The target is the protein-export protein SecB from Jannaschia sp.

Target sequence: MSDASANGDATEGAAPAAAQLPKMQILGQFIRDLSFENAAVQYGTATQGQPDIQVQVALDARKRTVDNQYDVIMKLKIESKTKDEDAPKSIFLIELEYGGVFLIENIAEQQLHPFLMIECPRMLFPFVRRIISDMTRDGGYPPLNLDQIDFVALYRQQIAARQAQQPVGTA

Starting nanobody binder, numbered sequentially along its chain: QLQLVESGGGLVQAGGSMRLSCAASGSIGEYFYGWHRQAPGKQRELVAAIFGKSKFYDDSVKGRFTISRDNTKNTVYLQMNSLKVEDTAVYYCARIIFGAPGNDDYWGQGTQVTVSS

Modelled complex:
């Protein structure tokens, strides 16, 4: 079989970045940390009426030592409080760190960060949603079904927030 | 527990060079790290970031600043060349975590860089 120099017709027509899409494979998933504080049950708080529920989301990523493998961790903090504006009382607090190990191939260096912060969390979110629903139900509450998160919008907001050139309040 | 300590700041003349260091307690890890700066009266802004081989620069410093990392020394660096008076700021190293509704980064205490004309 002749050598690679005869196959060295690396014709100018090759556009691998345009013809090759990123490939993603989830190698594993895990709860890294989970805590549930059922304050209303612990302290006897009256919980009639609709609570105020606040959801905070953080996304963290790490490159693993194995090539093309990454950890993506979705961190959620969910606080449910009574609607008493003078003295809101805690109903429950959930803190969840949910992670996945991803194999990612065919990705340009400039596109890696948004891929990890958009596509990877999108893949993890259904599992996080189920865990939160189950946890609140098991805590004695109506199941909390998180709304879909727009990770593209989140990413854009976070990039814009880091590029601010003026004092806060000049928007 | 991650702790980040910046060093290398000080006074420099315009056109000069300076290298900032961000030492991490324990292993630096292959996380997203960034250098931010805050000039008087302005919001803190991201100047450069590094993740693996990927590097990102604000347009105001592109071509003049270089971010790098040395995992054997658990340190992230910012090499600043062709310094301008407008680069005067407190420079912060951070491990970048995308949080909502706000930023959820882990910050160092900062190091002052003053560029005199």
């Amino acid at each position: 079989m002749s050598d690679a120099s005869a196959n060295g017709d690396a014709t100018e027509g090759a556009a691998p970045a345009a013809a090759q899409l990123p490939k993603m494979q989830i190698l594993g998933q895990f709860i890294r940390d989970l805590s549930f504080e059922n304050a209303a049950v612990q302290y006897g708080t009256a919980t009639q009426g609709q609570p105020d529920i606040q959801v905070q989301v953080a996304l963290d990523a790490r490159k693993r030592t194995v090539d093309n493998q990454y950890d993506v961790i979705m961190k959620l903090k969910i606080e449910s409080k009574t609607k008493d504006e003078d003295a809101p009382k805690s109903i429950f607090l959930i803190e969840l760190e949910y992670g996945g190990v991803f194999l990612i191939e065919n990705i340009a260096e400039q596109q890696l960060h948004p891929f990890l912060m958009i596509e990877c969390p999108r893949m993890l979110f259904p599992f996080v949603r189920r865990i939160i629903s189950d946890m609140t139900r098991d805590g004695g509450y109506p199941p909390l079904n998180l709304d879909q998160i727009d990770f593209v919008a989140l990413y854009r907001q976070q990039i814009a927030a880091r590029q601010a050139q003026q004092p806060v309040g000049t928007a | 527990q991650l702790q980040l300590v910046e060093s290398g700041g000080g006074l420099v003349q315009a056109g000069g060079s300076m290298r900032l260091s961000c030492a991490a307690s324990g292993s630096i890890g292959e996380y997203f790290y960034g250098w931010h700066r805050q000039a008087p009266g302005k919001q803190r802004e991201l100047v450069a970031a590094i993740f693996g081989k990927s590097k990102f620069y604000d347009d105001s410093v592109k071509g003049r600043f270089t971010i790098s990392r040395d995992n054997t020394k658990n340190t992230v660096y910012l090499q600043m060349n062709s310094l301008k008076v407008e680069d005067t700021a407190v420079y912060y190293c951070a491990r970048i975590i995308f949080g909502a509704p706000g930023n959820d980064d882990y910050w160092g205490q900062g190091t002052q860089v003053t560029v005199s004309s």

All structures and binding effects described here are computed predictions, not experimental measurements.

## Mutant 1: A100S

Following A100S in CDR3, predicted binding is essentially unaltered. Both residues form a backbone hydrogen bond with target V57. Serine also bonds to that backbone through its hydroxyl, to no evident benefit. The starting design remains the incumbent, the best design so far.

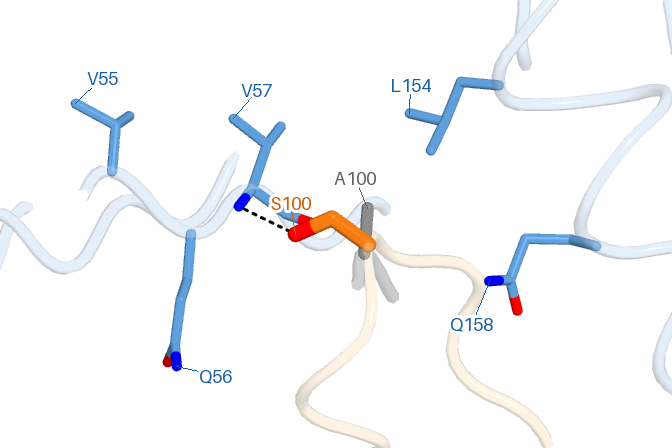
A100S near target V55, Q56, V57, L154 and Q158, with the old side chain gray, the new one orange and target residues blue. Throughout, dashed lines are the polar contacts of just the one model drawn; the text goes by what most predictions agree on, which may be fewer bonds.

## Mutant 2: D58Q

Should D58Q be made in CDR2, recognition of the target is expected to deteriorate. Aspartate has no stable partner, whereas glutamine reaches target A164. However, binder F51 trades target R62, K63 and Y70 for H113, a shift that may outweigh the gain.

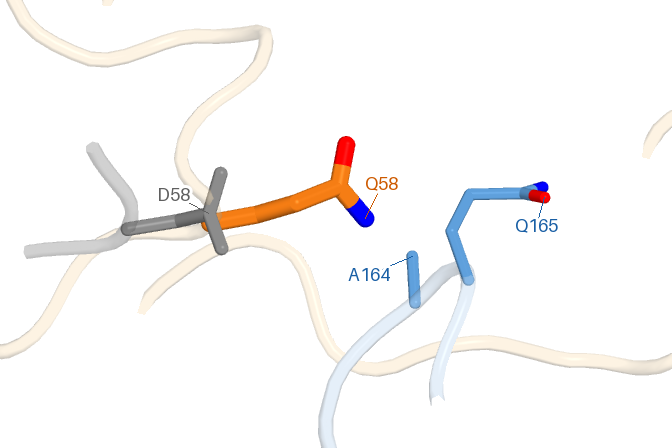
D58Q beside target A164 and Q165.

## Mutant 3: N103S

The verdict on N103S in CDR3 is poorer predicted binding. Asparagine only grazes target Q158 and R162, yet the serine mutant cannot be placed reliably. Such faint contacts do not explain the loss.

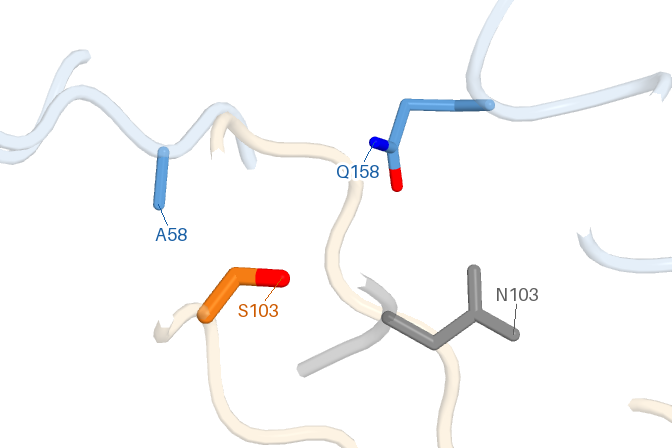
N103S near target A58 and Q158, with the incumbent superposed on the mutant's pose.

## Mutant 4: I96L and D104N

After I96L and D104N in CDR3, computed affinity stays near that of the incumbent. Both positions remain at the fringe, 96 near target D60 and R162 and 104 near target A58. The binder framework gains contacts with target Q165 and P167 but loses its hold on R162. Neither replacement is kept here.

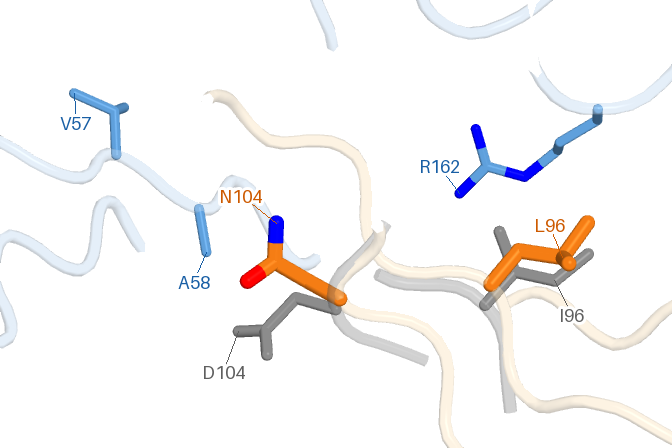
I96L and D104N with target V57, A58 and R162.

## Mutant 5: I96E

The I96E mutant shows greatly reduced binding in the model. Isoleucine brushes target D60 and R162, while glutamate leaves the complex poorly defined. Repulsion from target D60, or the cost of partly burying a charge, may be responsible.

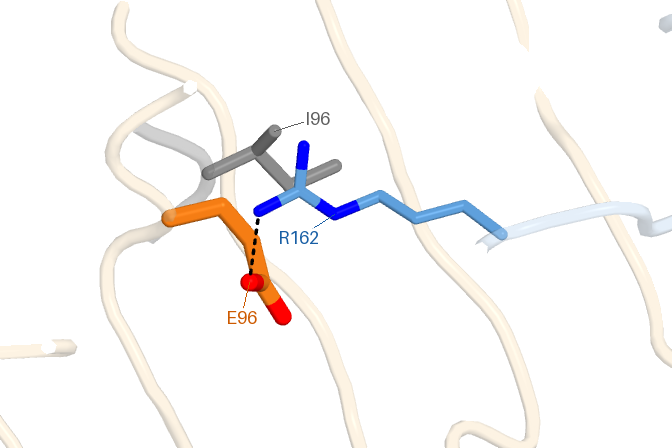
I96E beside target R162.

## Mutant 6: F32Y

Following F32Y in CDR1, predicted binding falls sharply. Phenylalanine lies against target A61, H113 and L116, and no dependable arrangement emerges with tyrosine. This largely nonpolar patch may have neither room nor a partner for the added hydroxyl.

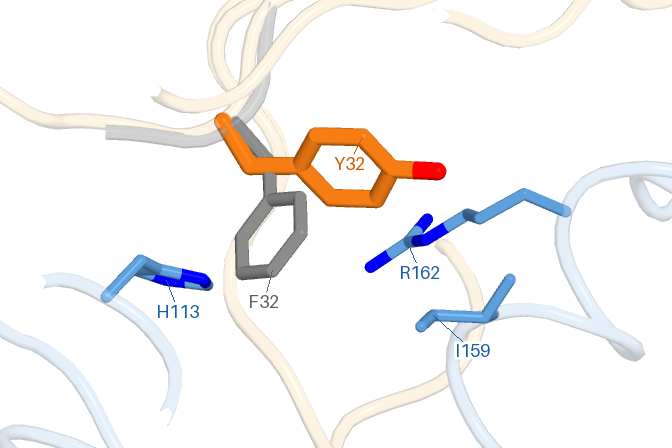
F32Y near target H113, I159 and R162, with the incumbent superposed on the mutant's pose.

## Mutant 7: N103V

Should N103V be made, recognition is expected to deteriorate severely. As with serine, losing the asparagine near target Q158 and R162 leaves the binder's placement uncertain. Asparagine may support a CDR3 conformation that serine favors less and branched valine resists.

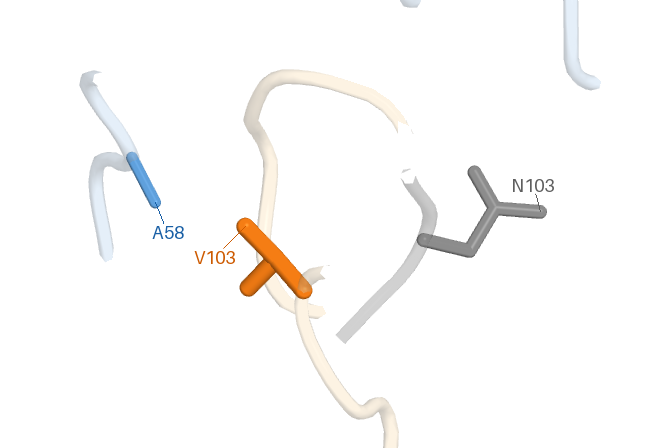
N103V near target A58, with the incumbent superposed on the mutant's pose.

## Mutant 8: F51Q and F98M

For F51Q in CDR2 with F98M in CDR3, the prediction is much poorer binding. Binder F51 sits among target residues including Y70, L112 and L116, and binder F98 against target M117, Y155 and I159. The mutant has no trustworthy pose. Lost aromatic packing is a likely cause, though the two effects cannot be separated.

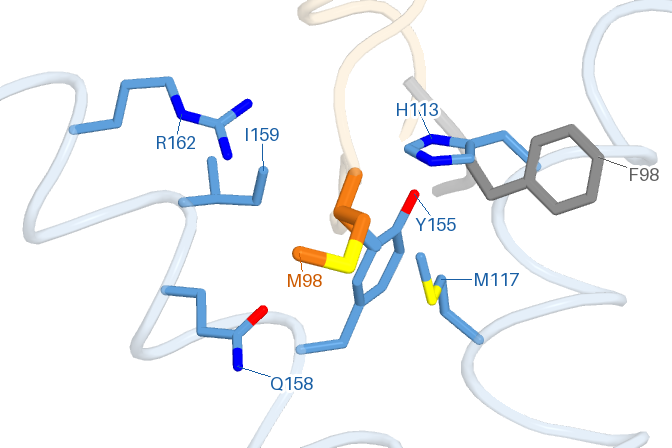
F98M near target H113, M117, Y155, Q158, I159 and R162, with the incumbent superposed on the mutant's pose.

## Mutant 9: K53D

After K53D in CDR2, modelled affinity decreases relative to the incumbent. Lysine lies at the edge of target E109, so aspartate brings like charges together. Repulsion could explain why neighboring binder S54 loses its hydrogen bond to that glutamate's backbone.

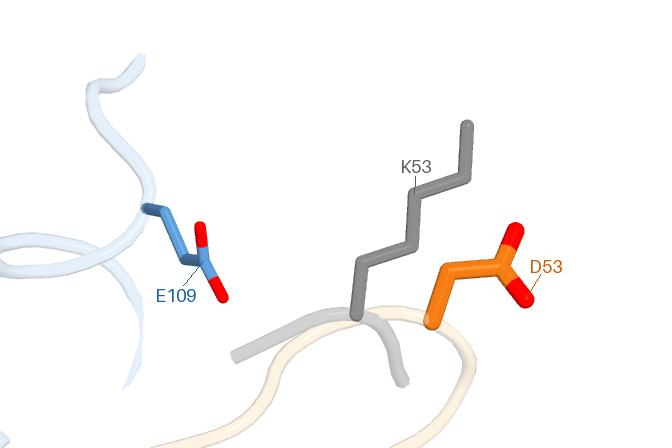
K53D beside target E109.

## Mutant 10: R95H

The R95H mutant, altered in CDR3, shows far weaker predicted binding. Arginine forms a salt bridge with target D60, whereas histidine yields no settled complex. Shorter and mostly uncharged, it probably cannot sustain the bridge.

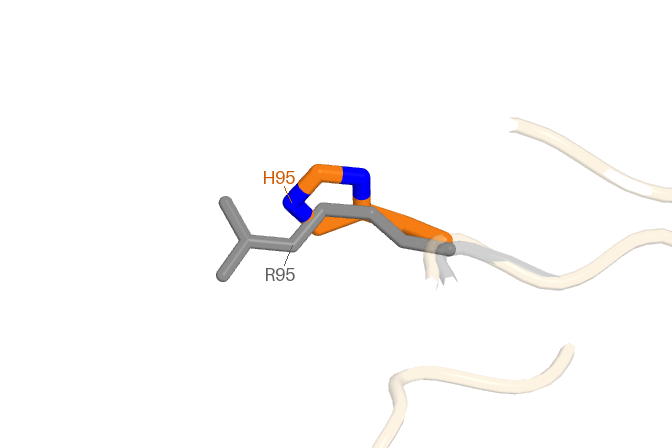
R95H with the incumbent superposed on the mutant's pose and no target residue near enough to draw.

## Mutant 11: F32L and A100I

Following F32L and A100I, predicted binding is enhanced. Binder L32 keeps contact with target H113 but gives up A61 and L116. Binder I100 retains the backbone bond to target V57 and adds nonpolar packing against L154. Either replacement could be responsible, and both pass into the new incumbent.

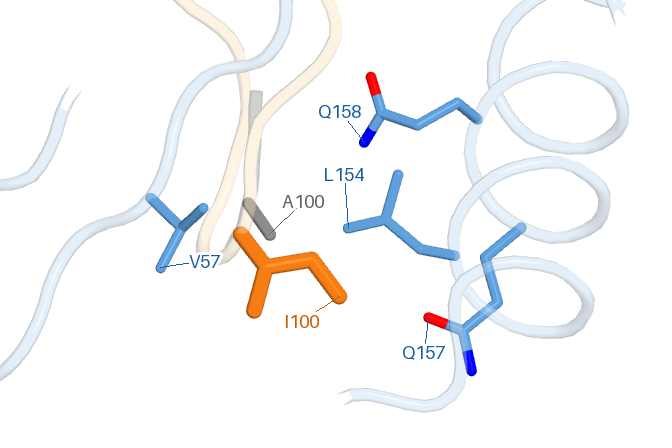
A100I among target V57, L154, Q157 and Q158.

## Mutant 12: I96L

Should I96L now be made alone, recognition is expected to improve slightly. Leucine touches target R162 more lightly than isoleucine does. Meanwhile, binder K53 settles against target E109, and binder F98 exchanges target L154 for I159, so the benefit may be indirect. I96L is carried forward.

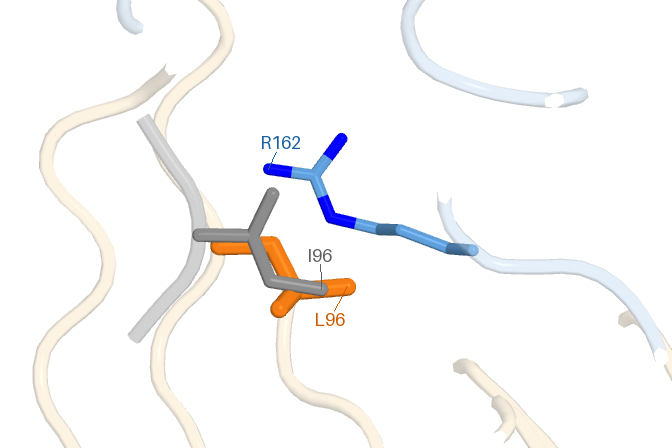
I96L beside target R162.

## Mutant 13: I100S

The verdict on I100S is that predicted binding is about the same. Serine preserves both the backbone bond to target V57 and the contact with L154. A large hydrophobic side chain thus seems unnecessary here, which hints, without proof, that F32L mattered in mutant 11. The incumbent keeps I100.

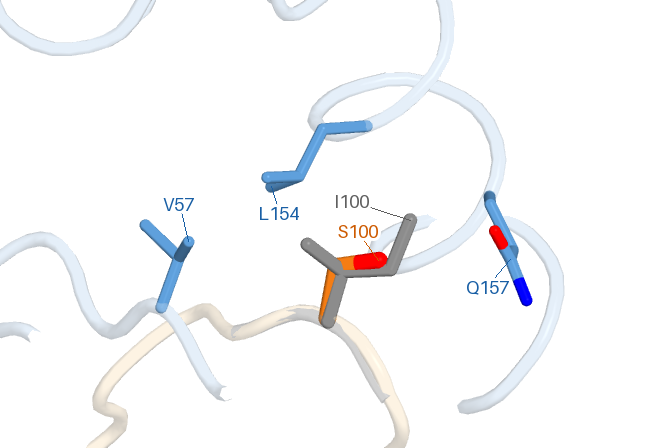
I100S with target V57, L154 and Q157.

## Mutant 14: F98L and N103Q

The mutant carrying F98L and N103Q, modelled with the target, is seemingly a much weaker binder. Leucine retains the backbone bond to target L59 but loses H113, I159 and R162. Glutamine grazes target Q56 instead of Q158 and R162, and binder I100 loses its bond to target V57. An underfilled pocket, a distorted loop or both could be at fault.

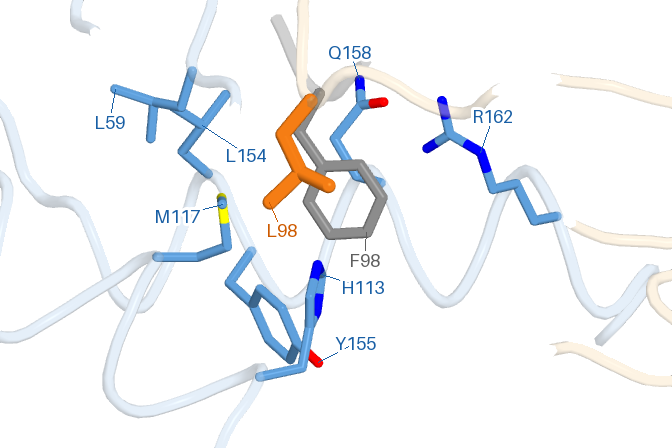
F98L among target L59, H113, M117, L154, Y155, Q158 and R162.

## Mutant 15: D104N

After D104N, computed affinity increases over the incumbent's. Both residues merely skim target A58, so contacts do not explain the gain, although removing a charge at the interface edge may help. D104N is carried forward. Its pairing with I96L is neutral in mutant 4, suggesting that their effect depends on positions 32 or 100.

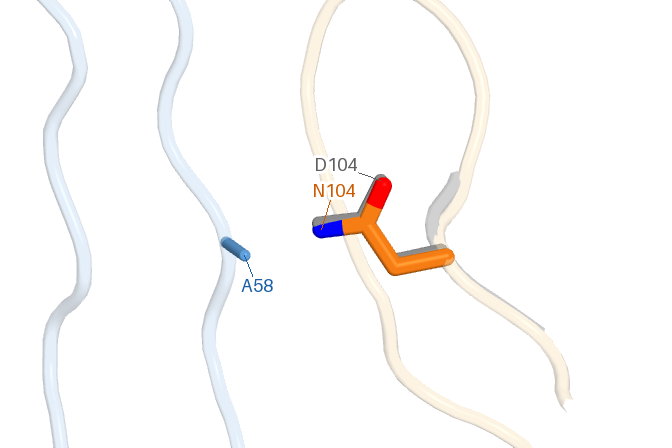
D104N beside target A58.

## Mutant 16: D58F

The D58F mutant shows essentially unchanged binding in the model. Aspartate scarcely reaches target A164, while phenylalanine rests against target A6 and Q163. These apparently peripheral contacts bring no clear advantage, and the incumbent stands.

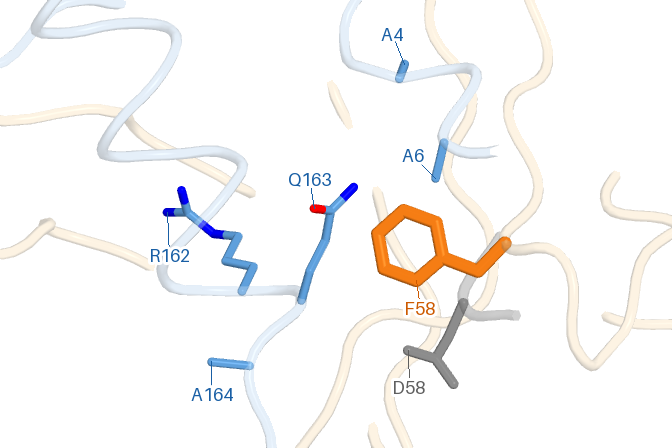
D58F with target A4, A6, R162, Q163 and A164.

## Mutant 17: P101L

Following P101L in CDR3, predicted binding is greatly reduced. Proline rests on target Q56, and with leucine the binder's position becomes uncertain. The rigid proline ring may shape the loop for its backbone hydrogen bonds to the target.

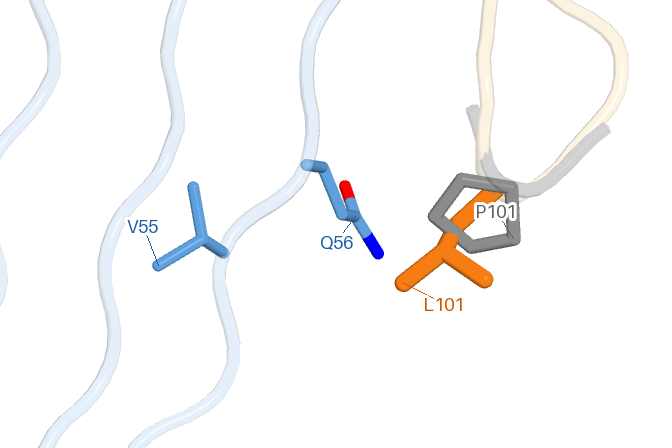
P101L beside target V55 and Q56.

## Mutant 18: F98H

Should F98H be made, recognition is expected to deteriorate severely. Phenylalanine fills a pocket lined by target H113, M117, Y155, Q158, I159 and R162, whereas histidine gives no reliable complex. This single replacement suggests that a smaller, polar ring cannot supply the same packing.

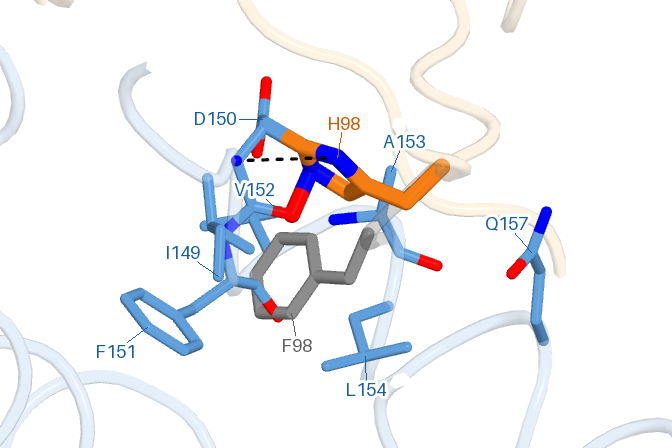
F98H near target I149, D150, F151, V152, A153, L154 and Q157, with the incumbent superposed on the mutant's pose.

## What the target favors

The best design is mutant 15, which carries F32L, I96L, A100I and D104N. It is predicted to bind far better than the starting design, with a confidently modelled interface.

Final sequence: QLQLVESGGGLVQAGGSMRLSCAASGSIGEYLYGWHRQAPGKQRELVAAIFGKSKFYDDSVKGRFTISRDNTKNTVYLQMNSLKVEDTAVYYCARLIFGIPGNNDYWGQGTQVTVSS

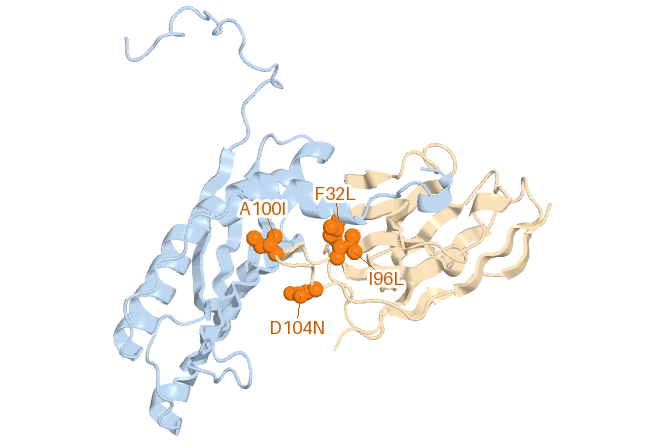
The final complex, with the target pale blue, the binder pale orange and side chains that differ from the start as orange spheres.

The predictions favor a CDR3 that pairs its backbone with the target strand at V57 and L59 while setting binder F98 against the neighboring helices. Binder R95 and D105 form salt bridges with target D60 and R162, respectively, and binder P101 and N103 probably maintain the loop's shape. Outside CDR3, binder F51 covers the patch around target Y70, L112 and L116, and lysine is preferred to aspartate at binder position 53, near target E109.

The favored binder combines leucines at 32 and 96 with a neutral asparagine at 104, while position 100 accepts alanine, serine or isoleucine. The predictions argue against tyrosine at 32, acidic residues at 53 or 96, glutamine at 58, and disturbing R95, F98, P101 or N103.